A site built mostly from loops offers a binder an awkward mixture of exposed backbone, charged side chains and scattered nonpolar surface. Any polar group covered on binding gives up its water and needs a partner in return. This was the problem posed by a bacterial 3-keto-disaccharide hydrolase domain-containing protein to a 68-residue helical minibinder. Every structure described here, and every gain, loss or neutral effect, was a computational estimate rather than a measurement.

Target sequence: MRRTLALPLLITATLTTTACEKVEPITTAWSDDFERSELGSDWHNTGGPYRIDGGKLKIKGAYNKPLWLKRPIPRDAEISFDVRSDSPSGDIKVEVWGDGKTFATHRGSYLASSYVFIFGGWGNSISALCRLDEHGKDRKEKRGVKVQKGKTYRWVIRRKGSKVSWSIDGEPFLELDDTAPLEGKNHAHFGFNNWASDLTFDNLKIRPL

Starting binder: LASEENRQKRLRVKEAHDKLAEEMIAKYGEGVEDELDRVFEAAMMPEDDDYEGKHDKYAAELRAKLAQ

Modelled complex:
């Protein structure tokens, strides 16, 4: 009578072989409301102190170590979420259509794999929509608009072909028309990020366009 | 929109900076990360696209400062 209960562990690990290993792609409307206690298997954390607290995703000080969604997103998509900073400034940052794995190996040594969306960067001095390089000459900038501590913003990001648009609270914020669009398997992932600020994200929704 | 040539220059700077950072952190501890960040930021400013020359200069200045 020996029961063979000895199976519990094998599953383990199997280890995911790489940080960018993908799960089922998003092909219809998909959402994450963060109503749970752990990040879960859809997310690849590259090293920031991301956590779920009170049914919301929280991060203070990722220093360009994104939390990547493992599920490939459509090339043409709408993405929306709520975000609040409890710091007196931004940055509030997401990366979209990146490779699902790139992160800063040292503080300040970061070149993104994606389009980069920064509200209230550089101490609330510059907001930007960037292709690959947040210091690039071709980034789209807005100055004079500050992240307000404690205010919840609703972001909507859309991409259709070469055009990427970004609105905050229903108002157009920045847009980019990329003459060499980021596409293909290395540009299929969404990521949360920031530098030093204390952020709360919630109600992530992604749908094909 | 970004020039591929400028992207490749910046990628080479990032590679050099990662080596610098590894060396400086091993020698002086993680307390030097803020100075390393300033070196990278200064090298990447787009007004002067000699990114590699700037990084070489700023890295040399940091090495000299920390060696005192």
């Amino acid at each position: 009578m020996r029961r063979t209960l000895a199976l519990p562990l094998l599953i383990t690990a199997t280890l995911t072989t790489t940080a960018c290993e993908k799960v089922e792609p998003i092909t219809t409307a998909w959402s994450d409301d963060f109503e749970r206690s752990e990040l879960g298997s859809d997310w690849h954390n590259t090293g920031g102190p991301y956590r779920i607290d009170g049914g919301k995703l929280k991060i203070k000080g990722a220093y360009n170590k994104p939390l990547w969604l493992k599920r490939p997103i459509p090339r043409d998509a709408e993405i929306s979420f709520d975000v609040r900073s409890d710091s007196p400034s931004g940055d509030i940052k997401v990366e979209v259509w990146g490779d699902g794995k790139t992160f800063a190996t040292h503080r300040g040594s970061y070149l993104a794999s994606s389009y980069v969306f920064i509200f209230g960067g550089w101490g609330n001095s510059i907001s930007a929509l960037c292709r690959l390089d947040e210091h690039g000459k071709d980034r789209k900038e807005k100055r004079g608009v500050k992240v307000q501590k404690g205010k919840t913003y609703r972001w909507v990001i859309r991409r259709k072909g070469s055009k990427v648009s970004w609105s905050i609270d229903g108002e157009p914020f920045l847009e980019l028309d990329d003459t060499a669009p980021l596409e293909g398997k290395n540009h299929a992932h969404f990521g949360f990020n920031n530098w030093a600020s204390d952020l709360t994200f919630d109600n992530l929704k992604i749908r094909p366009l | 929109l970004a020039s591929e040539e400028n992207r490749q220059k910046r990628l080479r700077v990032k590679e050099a900076h990662d080596k610098l950072a590894e060396e400086m952190i091993a020698k002086y501890g993680e307390g030097v990360e803020d100075e390393l960040d300033r070196v990278f930021e200064a090298a990447m400013m787009p007004e002067d696209d000699d990114y590699e020359g700037k990084h070489d200069k700023y890295a040399a200045e940091l090495r000299a400062k920390l060696a005192q």

Residues numbered above 100 below are the target's, and all others are the binder's. Each step made one or more swaps in the parent sequence, meaning the best design up to that point.

In the first step, R7P/F40Y/E41A in the binder was expected to lower affinity sharply. R7, in helix 1, had hydrogen-bonded to the backbone of A112 and L132. In helix 2, F40 had rested on G108 and S109, and E41 had hydrogen-bonded to H135. The variant could not be placed reliably on the target. Proline disrupts helices and alanine has no side-chain hydrogen bond to offer, but the swaps could not be judged separately.

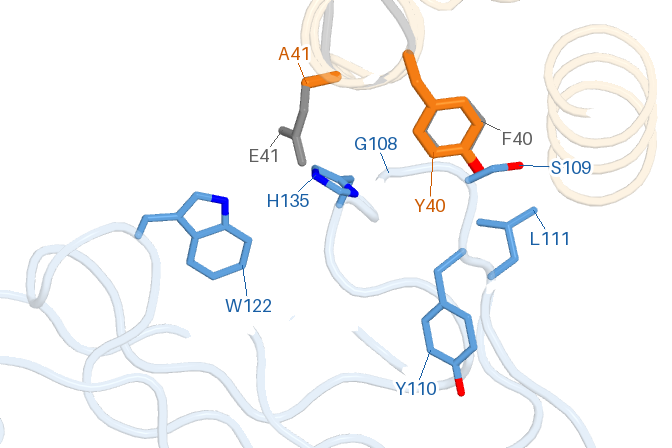
F40Y/E41A laid onto the parent's pose near G108, S109, W122 and H135, with old side chains gray, new ones orange and target residues blue. Dashes in these pictures mark polar contacts in a single prediction; the discussion ignores those that don't recur across predictions.

Swapping in I25S/D37T/P46E left a predicted binder about as good as the parent sequence, which was retained. Position 25 lost a marginal contact with H106, T37 kept G108 but left W195, and E46 only grazed K137, on which the loop proline had rested. New contacts, including a backbone hydrogen bond from E47 to K137, may have offset these losses.

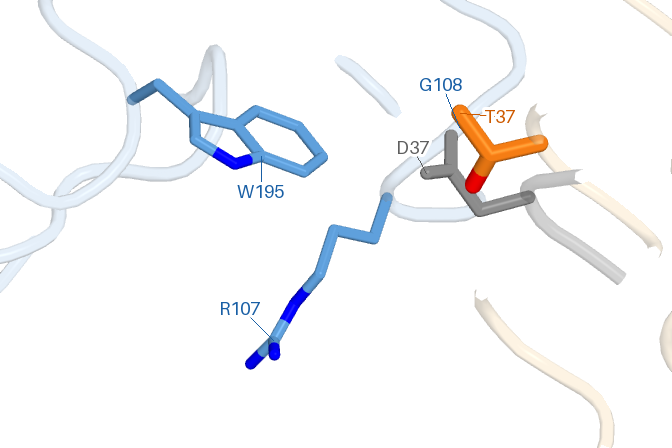
D37T beside the target's R107, G108 and W195.

Against the parent sequence, K14Y was predicted to bind far worse. The lysine in helix 1 had lain against L111, presumably using its flexible hydrocarbon stem. With a rigid aromatic ring in its place, no dependable complex emerged, so there were no new contacts to explain the loss.

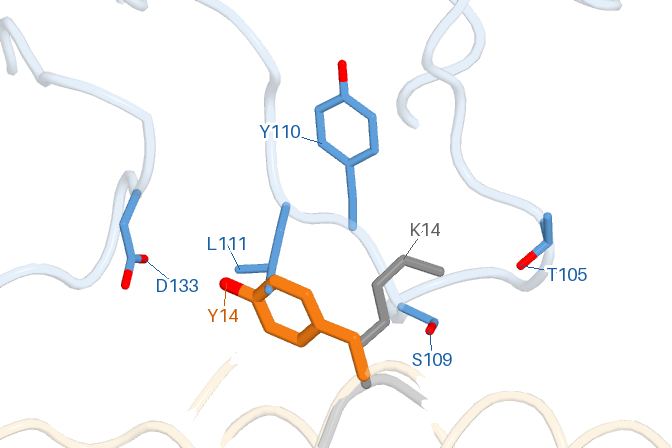
K14Y laid onto the parent's pose near the target's S109, L111 and D133.

The R10N variant was expected to show weaker binding than the parent sequence. R10, in helix 1, had formed a salt bridge with D133. Asparagine still touched D133 and hydrogen-bonded to it, but a short neutral amide was apparently a poor substitute for a positive charge. M44 also lost contact with L111.

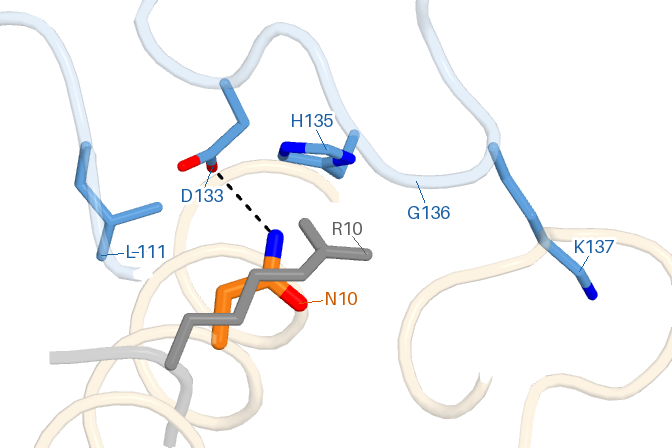
R10N near the target's L111, D133 and H135.

The computed effect of A21L was a steep fall in affinity. The helix 1 alanine had sat against H106, and the leucine variant found no convincing position on the target. The larger side chain may have needed more room than this spot allowed.

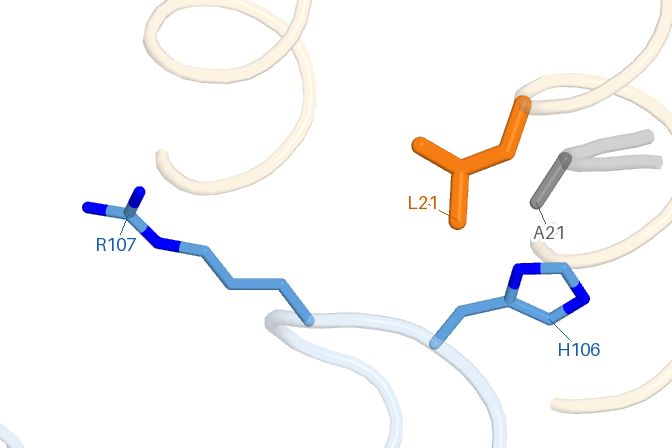
A21L beside the target's H106 and R107.

After R7L, the binder was predicted to hold the target much more loosely than the parent sequence did, and its placement became uncertain. Leucine could in principle imitate the arginine's contact with L132, but not its hydrogen bonds to the backbone of A112 and L132. Polar anchoring therefore seemed to matter here in the starting design.

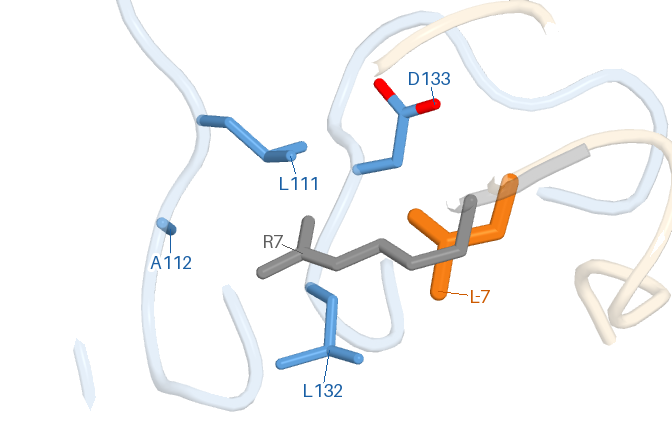
R7L near the target's A112, L132 and D133.

A2E was expected to raise affinity. The alanine near the binder's N-terminus had made no lasting contact, whereas glutamate hydrogen-bonded to the backbone of K137 and, through its own backbone, to D138. Farther away, D37 gained a salt bridge with R107, while R7 lost its hydrogen bond to L132. The new bonds plausibly outweighed the like charges now close together, E2 with D138 and R7 with R131. This variant became the parent sequence.

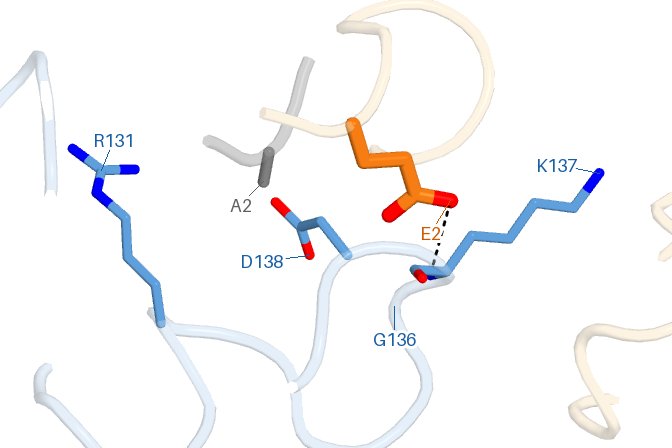
A2E near the target's R131, K137 and D138.

Swapping in E33Y gave a binder predicted to be weaker. The helix 2 glutamate had both touched R107 and formed a salt bridge with it, and tyrosine kept only the touch. An aromatic ring can lie favorably against arginine, but in this background it apparently did not repay the lost charge pair.

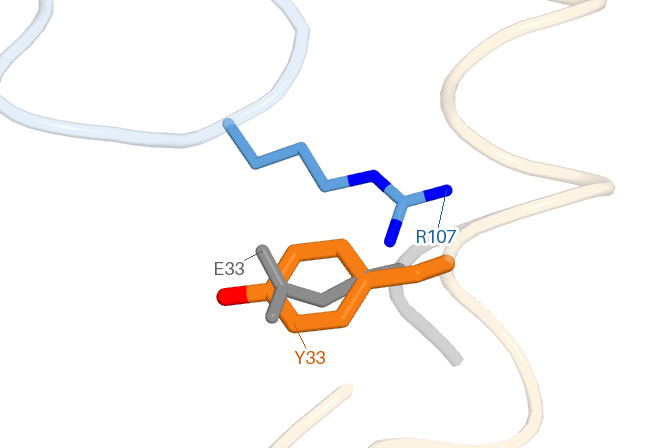
E33Y beside the target's R107.

Relative to the parent sequence, which now carried E2, K14Y was predicted to bind worse. Lysine had contacted S109 and L111. This time tyrosine was accommodated, resting on L111 and hydrogen-bonding to D133 and H135, though its position lost S109 and A21 lost H106. The contacts gave no clear reason why the balance was unfavorable.

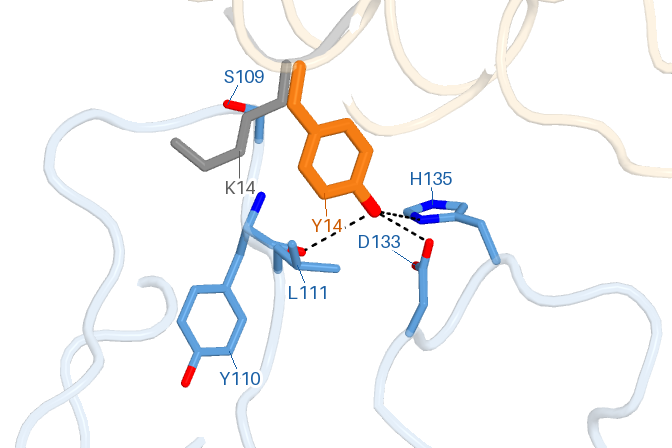
K14Y among the target's S109, L111, D133 and H135.

The E41D variant was also expected to bind more weakly than the parent sequence. Glutamate had lain against W122 and hydrogen-bonded to both W122 and H135, while aspartate hardly reached either. The charge was unchanged, so the missing methylene group, and with it the reach, was the likely cause.

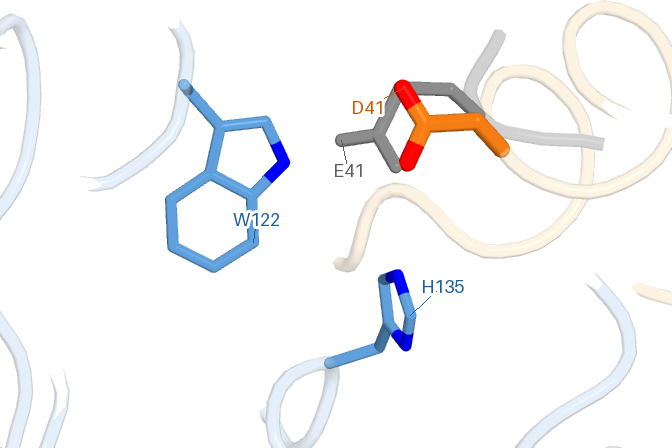
E41D near the target's W122 and H135.

The computed effect of K14Y/A21V/E33Y was a large rise in affinity. Where lysine had touched S109 and L111, Y14 spread across S109, L111, D133 and H135 and hydrogen-bonded to D133. V21 only brushed H106 and R107, and Y33 lay against R107 without the former salt bridge. H17 gained G108, F40 moved from G108 to H135, and D18 gained a hydrogen bond to the backbone of S109, although E41 lost its bond to W122.

Each tyrosine had been unfavorable alone, and valine was never tried alone, so the gain belonged to the combination. One reading was that the helices had settled slightly differently, letting the ring at 14 fit more fully. All three swaps entered the parent sequence.

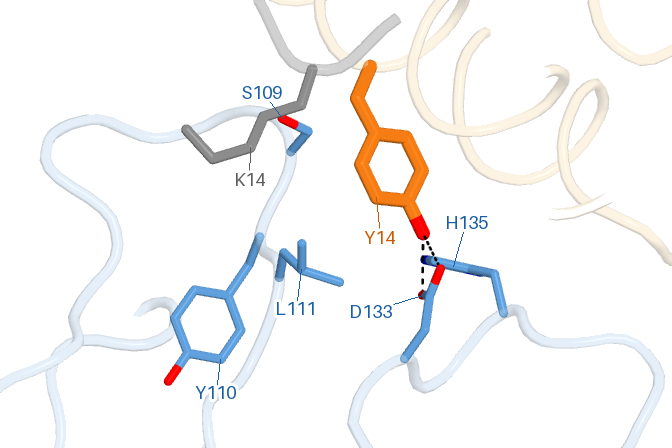
K14Y among the target's S109, L111, D133 and H135.

After the reversion E2A, the binder was predicted to hold on about as tightly as the parent sequence. By then E2 had lost its hydrogen bonds and merely sat near the like-charged D138, and alanine made no lasting contact. The glutamate's earlier benefit evidently depended on its background. The parent sequence kept E2.

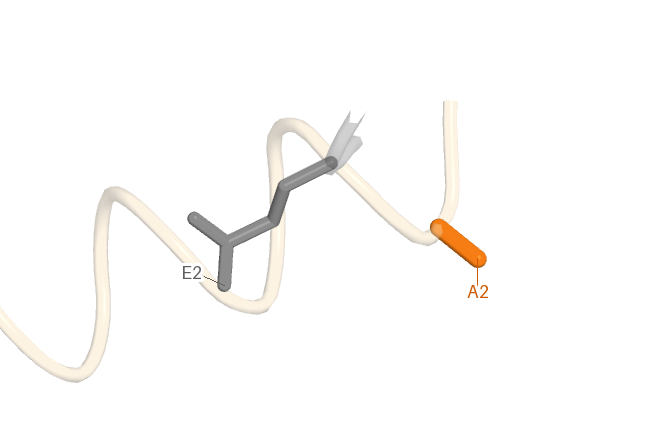
E2A, with the old binder laid onto the new pose and no target residue close enough to be drawn.

F40L was expected to lower affinity. Phenylalanine had spanned S109 and H135, whereas leucine reached only S109, and P46 lost contact with R139. Both side chains are nonpolar, which suggested that the breadth of the flat ring was what counted.

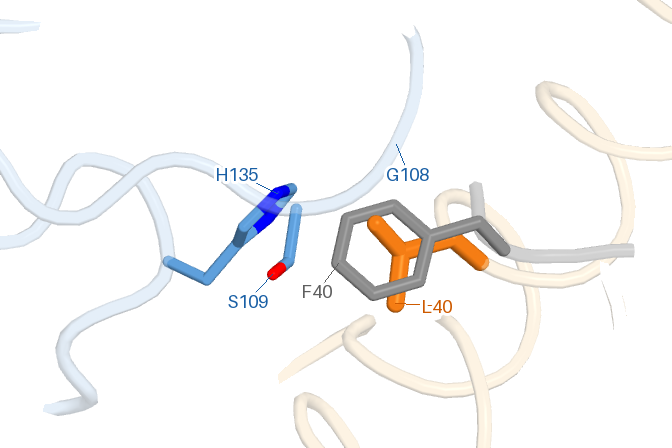
F40L near the target's G108, S109 and H135.

Swapping in L1Y/R10K/H17N left a much weaker predicted binder, with no trustworthy arrangement on the target. L1 had only grazed D138, R10 had paired with D133 and leaned on H135, and H17 had covered G108. Lysine keeps arginine's charge without its flat guanidinium group, and asparagine lacks histidine's ring, but no single swap could be blamed.

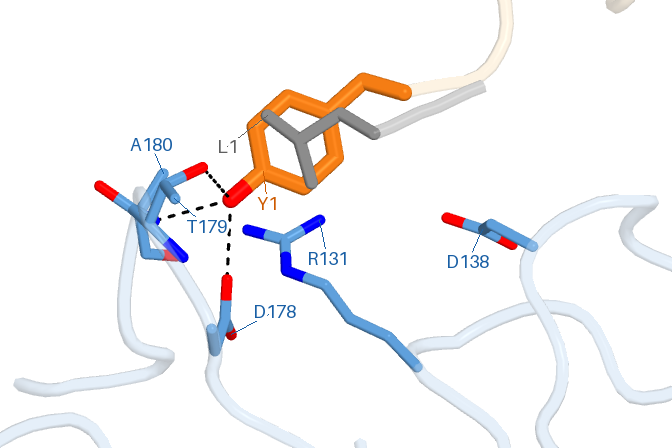
L1Y near the target's R131, D138 and D178.

Against the parent sequence, R10E was predicted to bind far worse, and it yielded no reliable complex. The swap put a negative charge where arginine had formed its salt bridge with D133, so repulsion probably replaced attraction. Together with R10N, this pointed to a preference for a cation at position 10.

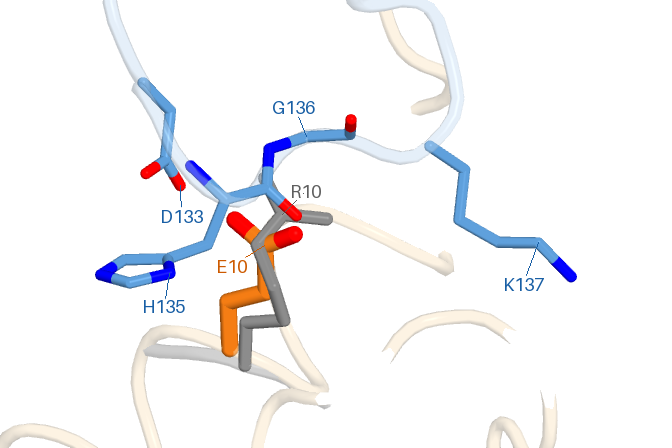
R10E laid onto the parent's pose near the target's D133 and H135.

The D18H variant was expected to show much weaker binding than the parent sequence. The helix 1 aspartate had touched H106 and hydrogen-bonded to both the side chain and the backbone of S109. Histidine touched and hydrogen-bonded to H106 but gave up S109, and Y14 lost H135. A compact carboxylate seemed better suited to accepting hydrogen bonds from this loop than a bulkier ring.

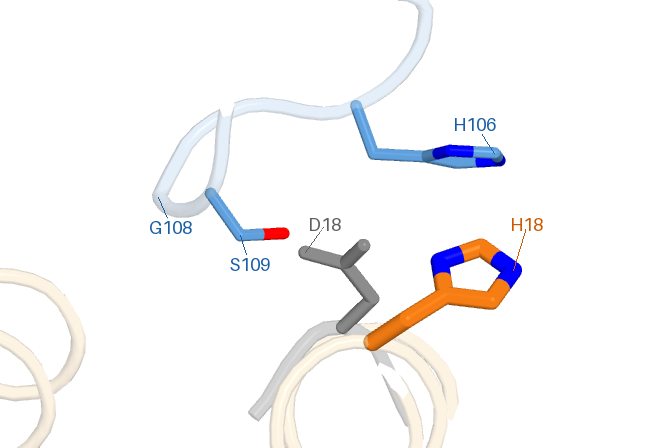
D18H near the target's H106, G108 and S109.

The computed effect of Y14N/V21T/D49N was a large drop in affinity, with no credible placement of the binder. The swaps removed the broad ring lying between S109 and H135, put a hydroxyl near H106 and R107, and neutralized the loop aspartate that had paired with K137. Any of these could have contributed.

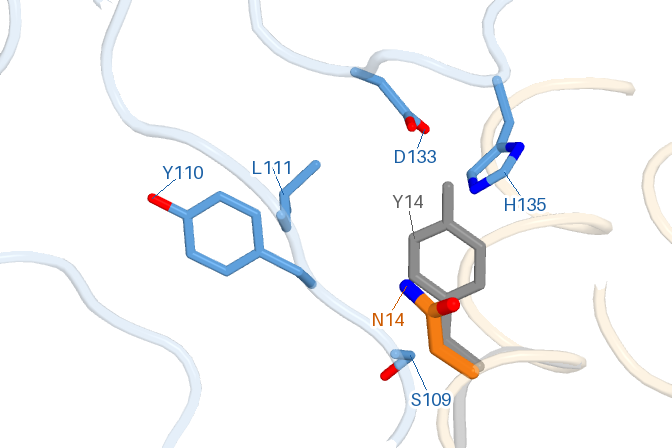
Y14N laid onto the parent's pose near the target's S109, L111, D133 and H135.

After P46A, the binder was predicted to hold the target far more loosely than the parent sequence did. Proline had rested on K137 and R139, while alanine offered only a backbone hydrogen bond to K137. R10 and Y14 both lost H135, and D34 lost its salt bridge with R107, though E30 gained one. Proline may have helped seat this version of the binder, but the earlier neutral step containing P46E argued against an absolute requirement.

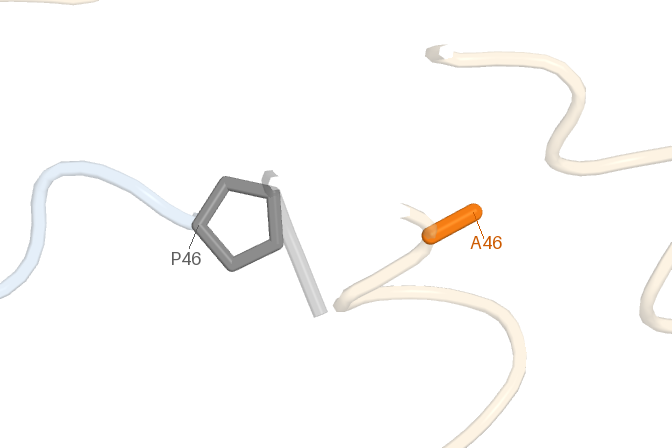
P46A, with the old binder laid onto the new pose and no target residue close enough to be drawn.

The best design overall carried A2E/K14Y/A21V/E33Y. It was predicted to bind far better than the starting design, and its interface was modelled with confidence.

Final binder: LESEENRQKRLRVYEAHDKLVEEMIAKYGEGVYDELDRVFEAAMMPEDDDYEGKHDKYAAELRAKLAQ

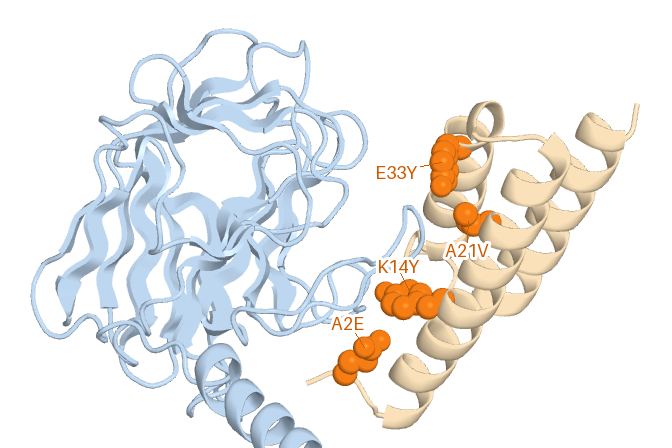
The whole final complex, with the target pale blue, the binder pale orange and the side chains that differ from the start as orange spheres.

The predictions favored a binder that engaged the target's H106–L111 and D133–R139 loops together. Helix 1 did best with arginine at 10 for D133 and aspartate at 18 for S109. Tyrosine at 14 bridged the loops, but paid off only in company with V21 and Y33. In helix 2, the preference was for an aromatic ring at 40 against S109 and H135, and for glutamate's length at 41 to reach W122. Proline at 46 suited K137 and R139. Acidic residues met the basic rim in the final model, D34 and D37 at R107, E47 at R143 and D49 at K137, though none was tested alone.

The changes to avoid were a neutral amide or an acid at 10, histidine at 18, smaller side chains at 40 and 41, and alanine at 46. In the starting design, leucine at 7 or 21 was also strongly disfavored. Above all, the predictions favored judging swaps in context, since side chains that were costly alone could belong to the best combination.